Nanobody variants against a Thermomonosporaceae guanylate cyclase domain-containing protein

Target: MNRTIIGTDIVGFGHDRRRDAGTQAFLRDRMYGVLSDAFKITGLPWEDCRFEDRGDGVLIITPLDVDPAEAMDPLAHHLAALLRHANRLANPISRLRLRVAVHSGRVHEDPFGVHGDAVNHMARLLDAAAFKDAIEDAGADVGLLVSGALFGEATAASIMVNPAAYREIEVTNKETRTVAHLWLSA

Starting nanobody, numbered sequentially along the chain: DVQLVESGGGLVNPGGSLRLSCAASGRTSSILTMGWFRQAPGKEREFVVAINFFGGTKDAVSLEGRFTISRDNAKNTVYLQINSLRPEDTAVYYCASLSNNTLDYVDDPEYANYWGQGTLVTVSS

Predicted complex (target, then binder):
């Protein structure tokens, strides 16, 4: 049975030398607040998700009964609005910007966390250079990258996804190239 | 990283009550589950109770509901209310935290990410 796998990373979290431990703690608190609000407004079951904090982001695994399309356009629009509000008075070091990757697949759990090929695929999308470059080039507060498999399934099966809001990008890892679909906030 | 500091321990009479506190500092947003363990002299550390950040709880069945956990997220603090104290409750009580919200593994001390220094509770016999 497939679960929706959502990964988030704070843009520039530990690479900006001006972001000390206090700023990092602030950005992390803001991320969790924004994600919680966005899930609840979208109708995603925040309290029933499996969470794993990763320091500079979080891994979120939804229950089985969630339509993964809800984590695409509907979630992305709410995240963008909430981040625009949160960033109204921010300076460059306190501005919260998020990369979000979404995939659907089988998840395996053990005492140390969650794992599996689907989790690894989501992680590769989240860390992809093309994704990082695109959000920086646009100056966007939110980037959402959806796996090719999920995008194909969701656009064929669900009317809540607007394919025209995404653009195709290539994601390269090692010797392989895969296709993913990018949404950027305005 | 995360620091956990327990307080509220002391000497109490049998049948009495005590409220322990555990205050978290540092990377507190990484703390998704907090709990209490205890260690009596000559015994292994044992699970008491835990709470995740949604308020879900798990407690040790052998303690018969005498131990209640609550959480104040604004203060990054959890509380352990201990009622109907018995001499066998004498132990050092430890606070622990995890960076996930599951309650499935919370009763195994090997999976705790951070520990406090402990606070001693002594129940006179």
């Amino acid at each position: 049975m497939n679960r929706t796998i959502i990964g988030t990373d704070i843009v520039g979290f530990g690479h900006d030398r001006r972001r000390d431990a206090g700023t990092q703690a602030f950005l992390r608190d803001r991320m969790y607040g924004v994600l919680s609000d966005a899930f609840k407004i979208t109708g995603l079951p925040w309290e029933d998700c499996r969470f794993e904090d990763r320091g500079d982001g979080v891994l979120i695994i939804t229950p089985l009964d969630v339509d993964p399309a809800e984590a695409m356009d509907p979630l992305a629009h709410h995240l963008a609005a909430l981040l625009r509000h949160a960033n109204r008075l921010a300076n460059p070091i306190s501005r919260l910007r998020l990369r979000v990757a979404v995939h659907s697949g089988r998840v395996h759990e053990d005492p140390f966390g969650v794992h599996g090929d689907a989790v690894n695929h989501m992680a590769r999308l989240l860390d992809a250079a093309a994704f990082k470059d695109a959000i920086e080039d646009a100056g966007a507060d939110v980037g959402l990258l959806v796996s090719g498999a999920l995008f194909g399934e969701a656009t064929a099966a669900s009317i809540m996804v607007n394919p025209a809001a995404y653009r195709e990008i290539e994601v390269t890892n090692k010797e392989t190239r895969t296709v993913a679909h990018l949404w950027l906030s305005a | 990283d995360v620091q956990l500091v327990e307080s509220g321990g002391g000497l109490v009479n049998p049948g009495g009550s005590l409220r322990l506190s555990c205050a978290a500092s540092g990377r507190t947003s990484s703390i998704l589950t907090m709990g209490w363990f205890r260690q009596a002299p000559g015994k292994e550390r044992e699970f008491v109770v835990a709470i995740n950040f949604f308020g879900g709880t798990k407690d040790a069945v052998s303690l018969e509901g005498r131990f209640t956990i609550s959480r104040d997220n604004a203060k990054n603090t959890v509380y352990l209310q201990i009622n109907s104290l018995r001499p066998e409750d004498t132990a050092v009580y430890y606070c622990a935290s995890l960076s996930n919200n599951t309650l499935d593994y919370v009763d195994d001390p090997e999976y705790a990410n951070y520990w406090g220094q402990g606070t001693l509770v002594t129940v006179s016999s």

All structures and effects on binding described here are computed predictions, and none has been measured.

1. What does Asn100→Tyr/Tyr105→Glu do to the starting nanobody, our first parent? In CDR3, Asn100 grazes the target's Phe51, while Tyr105 rests on its Asp110 and Pro111. The variant is predicted to impair binding and has no reliable pose. Glutamate may be repelled by Asp110, though either edit could be responsible.

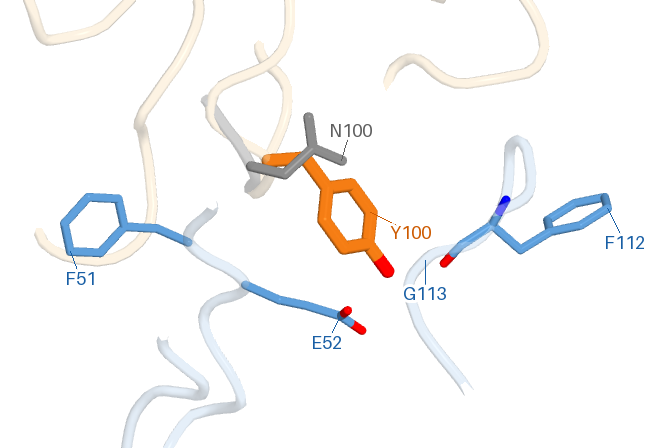
Asn100→Tyr near target Phe51 and Glu52, with the old side chain gray, the new one orange and target residues blue. Here and below, any dashes link polar atoms that lie close in one sampled model; the text counts only contacts that most of the models share.

2. How about Arg27→Trp/Ser29→His in CDR1? Arg27 lies near the like-charged target Arg28, while Ser29 hydrogen-bonds to that arginine and packs against it and Asp29. The pair is predicted to impair binding. No convincing complex emerges, so any relief of charge repulsion may be outweighed by added bulk.

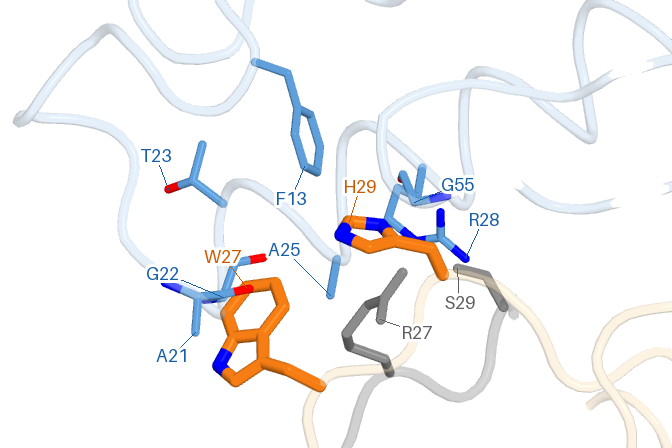
Arg27→Trp/Ser29→His near target Ala25, Arg28 and Gly55.

3. What happens with Tyr105→Phe, which removes only the hydroxyl from the ring lying on the target's Asp110 and Pro111? Even this is predicted to impair binding, leaving the pose uncertain. The hydroxyl seems to matter, although the parent's contacts show no hydrogen bond to explain why.

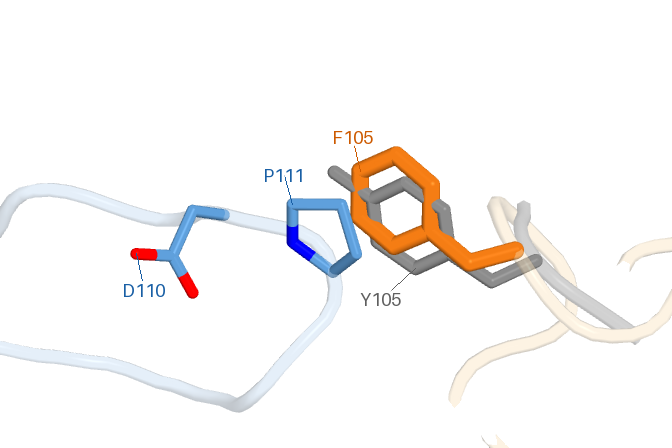
Tyr105→Phe beside target Asp110 and Pro111.

4. Where does Ser29→Trp/Asn100→Ser/Tyr111→Glu lead? Ser29 bonds to the target's Arg28, Asn100 brushes its Phe51, and Tyr111 covers its Pro111 and Phe112. Together the edits are predicted to impair binding. Without a dependable pose we can only suspect that tryptophan crowds the helix bearing Arg28, or that glutamate suits the nonpolar patch poorly.

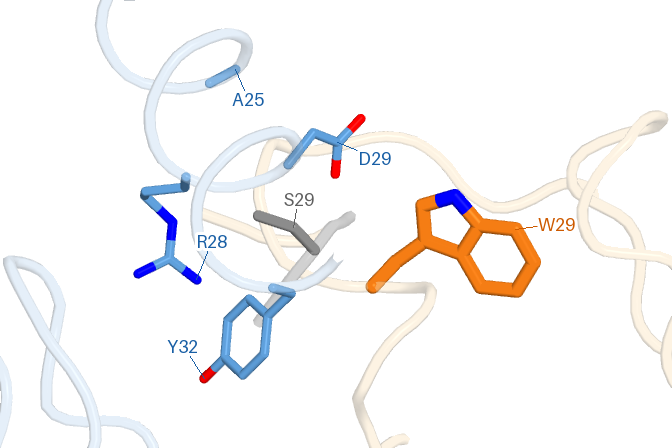
Ser29→Trp near target Arg28, Asp29 and Tyr32.

5. Does Gly56→Lys matter, at a CDR2 position with no steady hold on the target? It is predicted to improve binding, and the variant becomes the parent. Lys56 forms a salt bridge with the target's Asp48, and the nanobody's Asn101 gains a backbone-to-backbone hydrogen bond with target Phe51. The long, positive side chain probably helps by reaching an acidic helix that glycine could not.

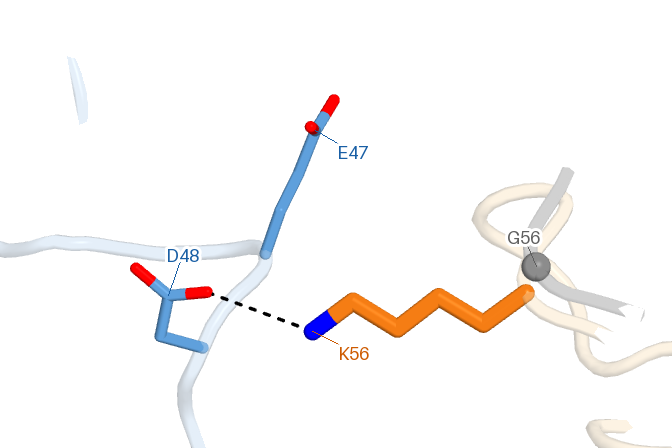
Gly56→Lys beside target Glu47 and Asp48.

6. What follows from Asn100→Gly/Asp104→Ser in CDR3? Asn100 lightly touches the target's Arg50, Phe51 and Glu52, and Asp104 sits near the like-charged Glu109. This variant is predicted to impair binding severely and cannot be placed with confidence. Removing a repulsion sounds helpful, but either original residue may support the loop's shape.

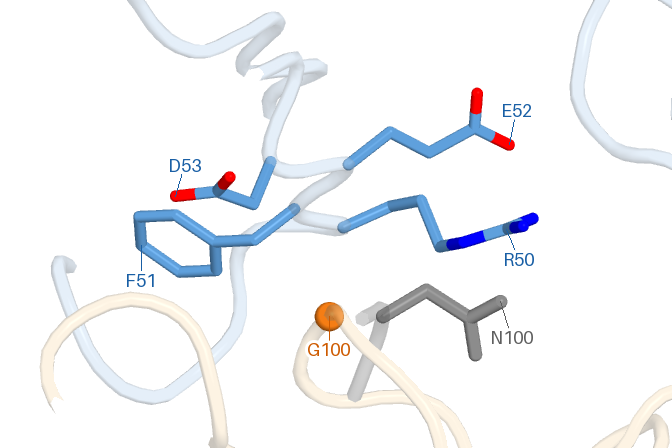
Asn100→Gly beside target Arg50, Phe51 and Glu52.

7. What of Phe54→Leu, replacing a CDR2 ring that packs against the target's Trp46, Glu47 and Phe51? The smaller residue is predicted to improve binding and is carried forward. Leu54 keeps only the Glu47 contact, but the nanobody's Phe53 now meets target Trp46, and its Leu32 reaches target Tyr32 and Glu52. Less bulk apparently lets neighbouring side chains settle against the surface.

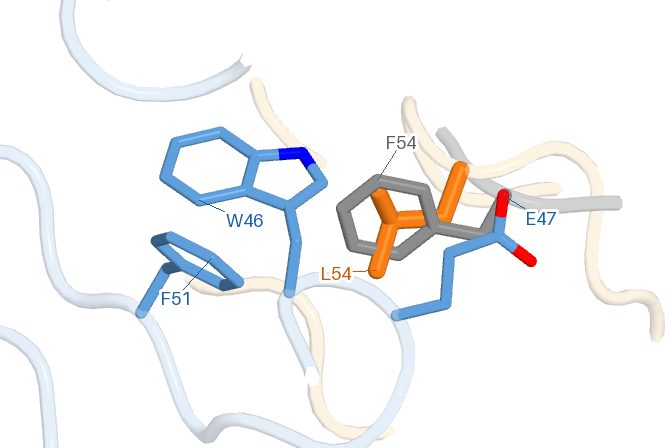
Phe54→Leu near target Trp46, Glu47 and Phe51.

8. How does Ser29→Lys/Tyr105→Val fare? Ser29 hydrogen-bonds to the target's Arg28, and Tyr105 lies on its Asp110 and Pro111. The combination is predicted to impair binding greatly, with no trustworthy pose. Lysine would bring positive charge toward Arg28 and valine gives up the ring, so both are plausible causes.

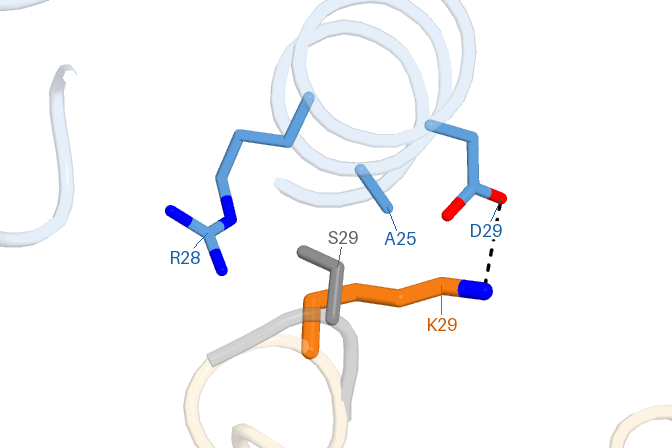
Ser29→Lys near target Ala25, Arg28 and Asp29.

9. What comes of Arg27→His/Leu54→Trp? Arg27 now just skims the target's Gln24 and Gly55, while Leu54 leans on its Glu47. These edits are predicted to impair binding sharply, and the placement becomes unreliable. Crowding by tryptophan would fit leucine's advantage over phenylalanine, but histidine's part is unknown.

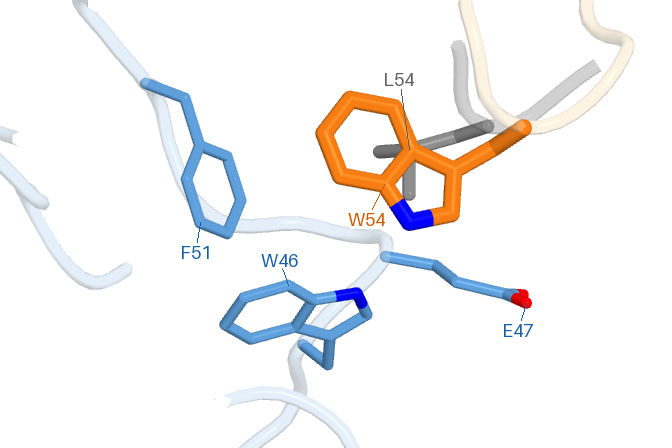
Leu54→Trp near target Trp46, Glu47 and Phe51.

10. How does CDR3 respond to Thr102→Glu/Tyr111→Val? Thr102 packs on the target's Arg50, and Tyr111 on its Pro111 and Phe112. The variant is predicted to improve binding and takes over as parent. Glu102 adds a salt bridge to Arg50, although it also approaches the target's negative Glu109. Val111 keeps both nonpolar contacts, while the nanobody's Leu32 loses target Glu52. The charge pair may help, but its effect cannot be separated from valine's.

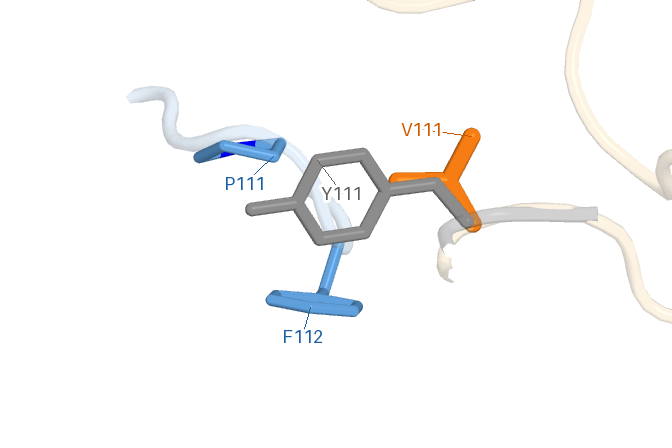
Tyr111→Val beside target Pro111 and Phe112.

11. What about Asn100→Asp/Asn101→Ser/Tyr105→Phe? Asn100 touches the target's Glu52, Asn101 hydrogen-bonds to the backbone of its Cys49 and Phe51, and Tyr105 covers its Asp110 and Pro111. The trio is predicted to impair binding heavily and yields no credible pose. Aspartate may repel Glu52, serine may be too short for asparagine's bonds, and phenylalanine was already unfavorable alone.

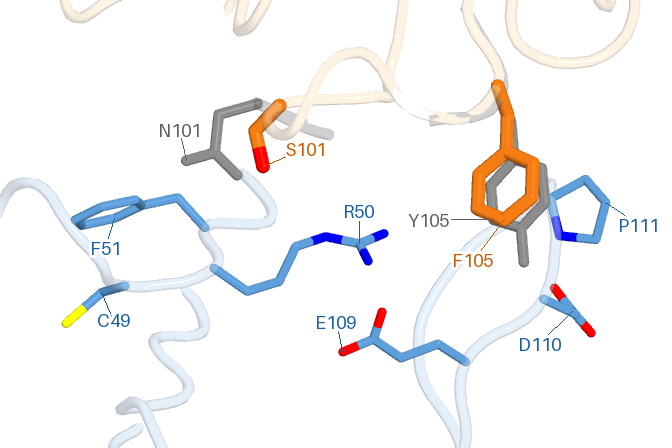
Asn101→Ser/Tyr105→Phe near target Cys49, Phe51, Asp110 and Pro111.

12. What does Val111→Phe do where valine meets the target's Pro111 and Phe112? It is predicted to impair binding by a wide margin, and no secure pose remains. Size alone is a weak explanation, since earlier parents held tyrosine here, and the contacts leave the cause open.

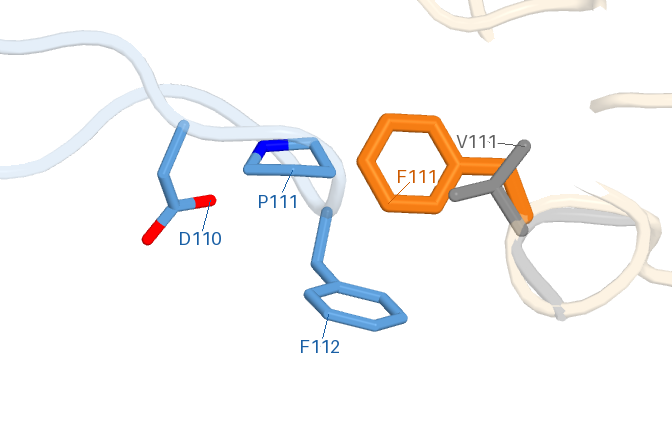
Val111→Phe near target Asp110, Pro111 and Phe112.

13. What is the effect of Phe53→Trp/Asn100→Trp? Phe53 nestles against the target's Trp46 and Phe51, and Asn100 against its Glu52. The two tryptophans are predicted to impair binding strongly. The complex is no longer well defined, perhaps because at least one site lacks room for a double ring.

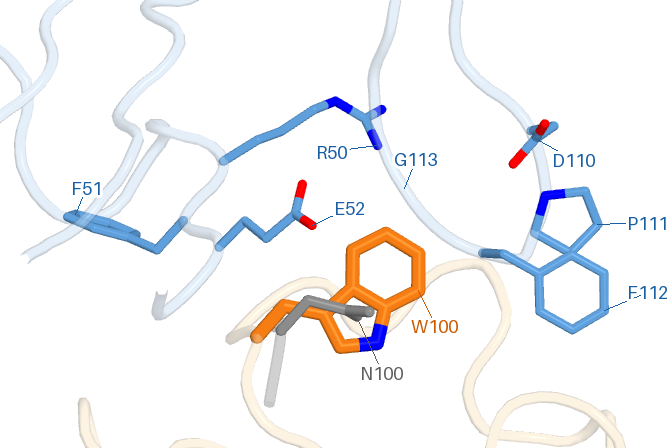
Asn100→Trp near target Arg50, Glu52 and Phe112.

14. Where does Ser29→Gly/Glu102→Gln/Asp108→Arg take us? Ser29 hydrogen-bonds to the target's Arg28, Glu102 pairs with its Arg50 near Glu109, and Asp108 has no lasting contact. The set is predicted to improve binding, giving a new parent. Gly29 retains a backbone hydrogen bond to Arg28, Gln102 packs on Arg50 without the salt bridge or the Glu109 repulsion, and Arg108 reaches target Pro111. The nanobody's Leu32 and Leu54 also pick up target Glu52 and Phe51, respectively. Shedding negative charge near an acidic strand may help, though no edit earns the credit alone.

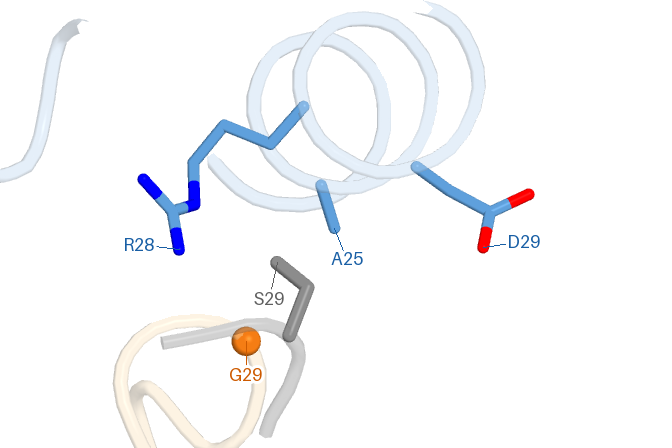
Ser29→Gly near target Arg28 and Asp29.

15. How about Asn101→Tyr/Asp104→Gly? Asn101 hydrogen-bonds to the target backbone at Cys49 and Phe51, while Asp104 currently has no steady partner. This pair is predicted to impair binding markedly, leaving no believable pose. Tyrosine probably cannot reproduce the compact amide's bonds, and glycine may loosen the loop.

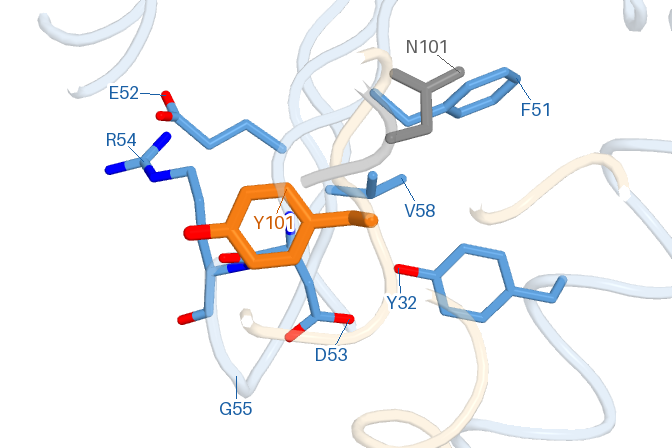
Asn101→Tyr near target Tyr32, Phe51 and Asp53.

16. What changes with Asn100→Ile/Arg108→Leu, at residues touching the target's Glu52 and Pro111, respectively? The variant is predicted to impair binding. Both contacts survive, and the nanobody's Gln102 even gains a hydrogen bond to target Arg50, so the contacts do not explain the setback. Polar side chains may suit these acidic surroundings better.

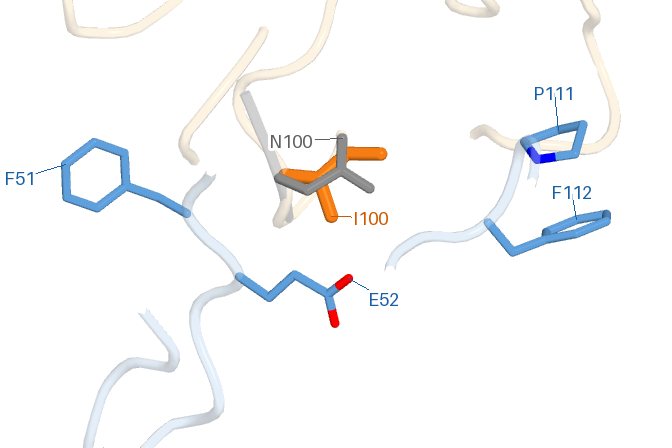
Asn100→Ile near target Phe51, Glu52 and Pro111.

17. What results from Gly29→Ser/Gln102→Ser? Gly29 bonds through the backbone to the target's Arg28, and Gln102 rests on its Arg50. The two serines are predicted to improve binding, and both are kept. Ser29 hydrogen-bonds to Arg28 and Ser102 still packs on Arg50, which the nanobody's Asn100 now touches too, while its Leu32 again loses target Glu52. A shorter residue at 102 may make room for Asn100, but the restored Ser29 could matter as much.

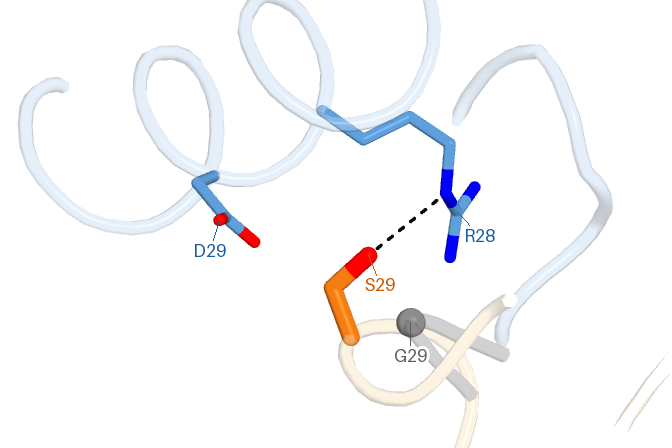
Gly29→Ser beside target Arg28 and Asp29.

18. What does Tyr105→Leu make of the packing on the target's Asp110 and Pro111? This edit is predicted to impair binding substantially. Leucine touches both residues, so mere contact seems insufficient. With phenylalanine also unfavorable, the site appears to prefer tyrosine's ring and hydroxyl together.

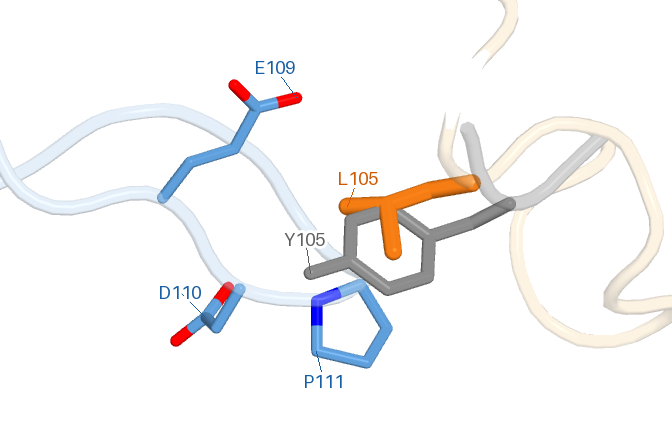
Tyr105→Leu near target Glu109, Asp110 and Pro111.

The best design is variant 17, which has a confidently modelled interface and is predicted to bind far better than the start. It carries Phe54→Leu/Gly56→Lys/Thr102→Ser/Asp108→Arg/Tyr111→Val.

Final nanobody: DVQLVESGGGLVNPGGSLRLSCAASGRTSSILTMGWFRQAPGKEREFVVAINFLGKTKDAVSLEGRFTISRDNAKNTVYLQINSLRPEDTAVYYCASLSNNSLDYVDRPEVANYWGQGTLVTVSS

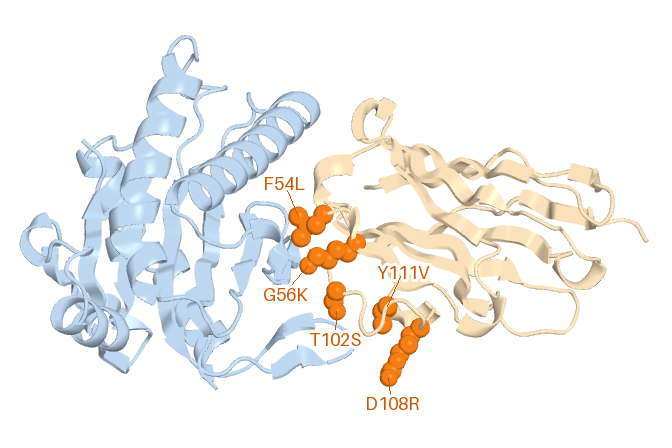
The whole final complex, with the target pale blue, the nanobody pale orange and side chains that differ from the start as orange spheres.

What, then, does this target want? Along its strand from Arg50 to Asp53, the predictions favor compact polar nanobody residues: Ser99 pairing backbones with Asp53, Asn101 bonding to Cys49 and Phe51, and Asn100 and Ser102 against Arg50. Around the target's Phe51 they favor hydrophobic packing by Leu32, Phe53 and a modestly sized Leu54, with positive Lys56 reaching target Asp48. Near its Pro111 they favor Tyr105, Arg108 and Val111, and beside its Arg28 a small hydrogen-bonding Ser29.

The single edits argue most directly against replacing Tyr105 or putting phenylalanine at 111. With less certainty, because the edits came in groups, the predictions also favor keeping Asn100 and Asn101 and avoiding large side chains at 29 and tryptophan at 53 or 54.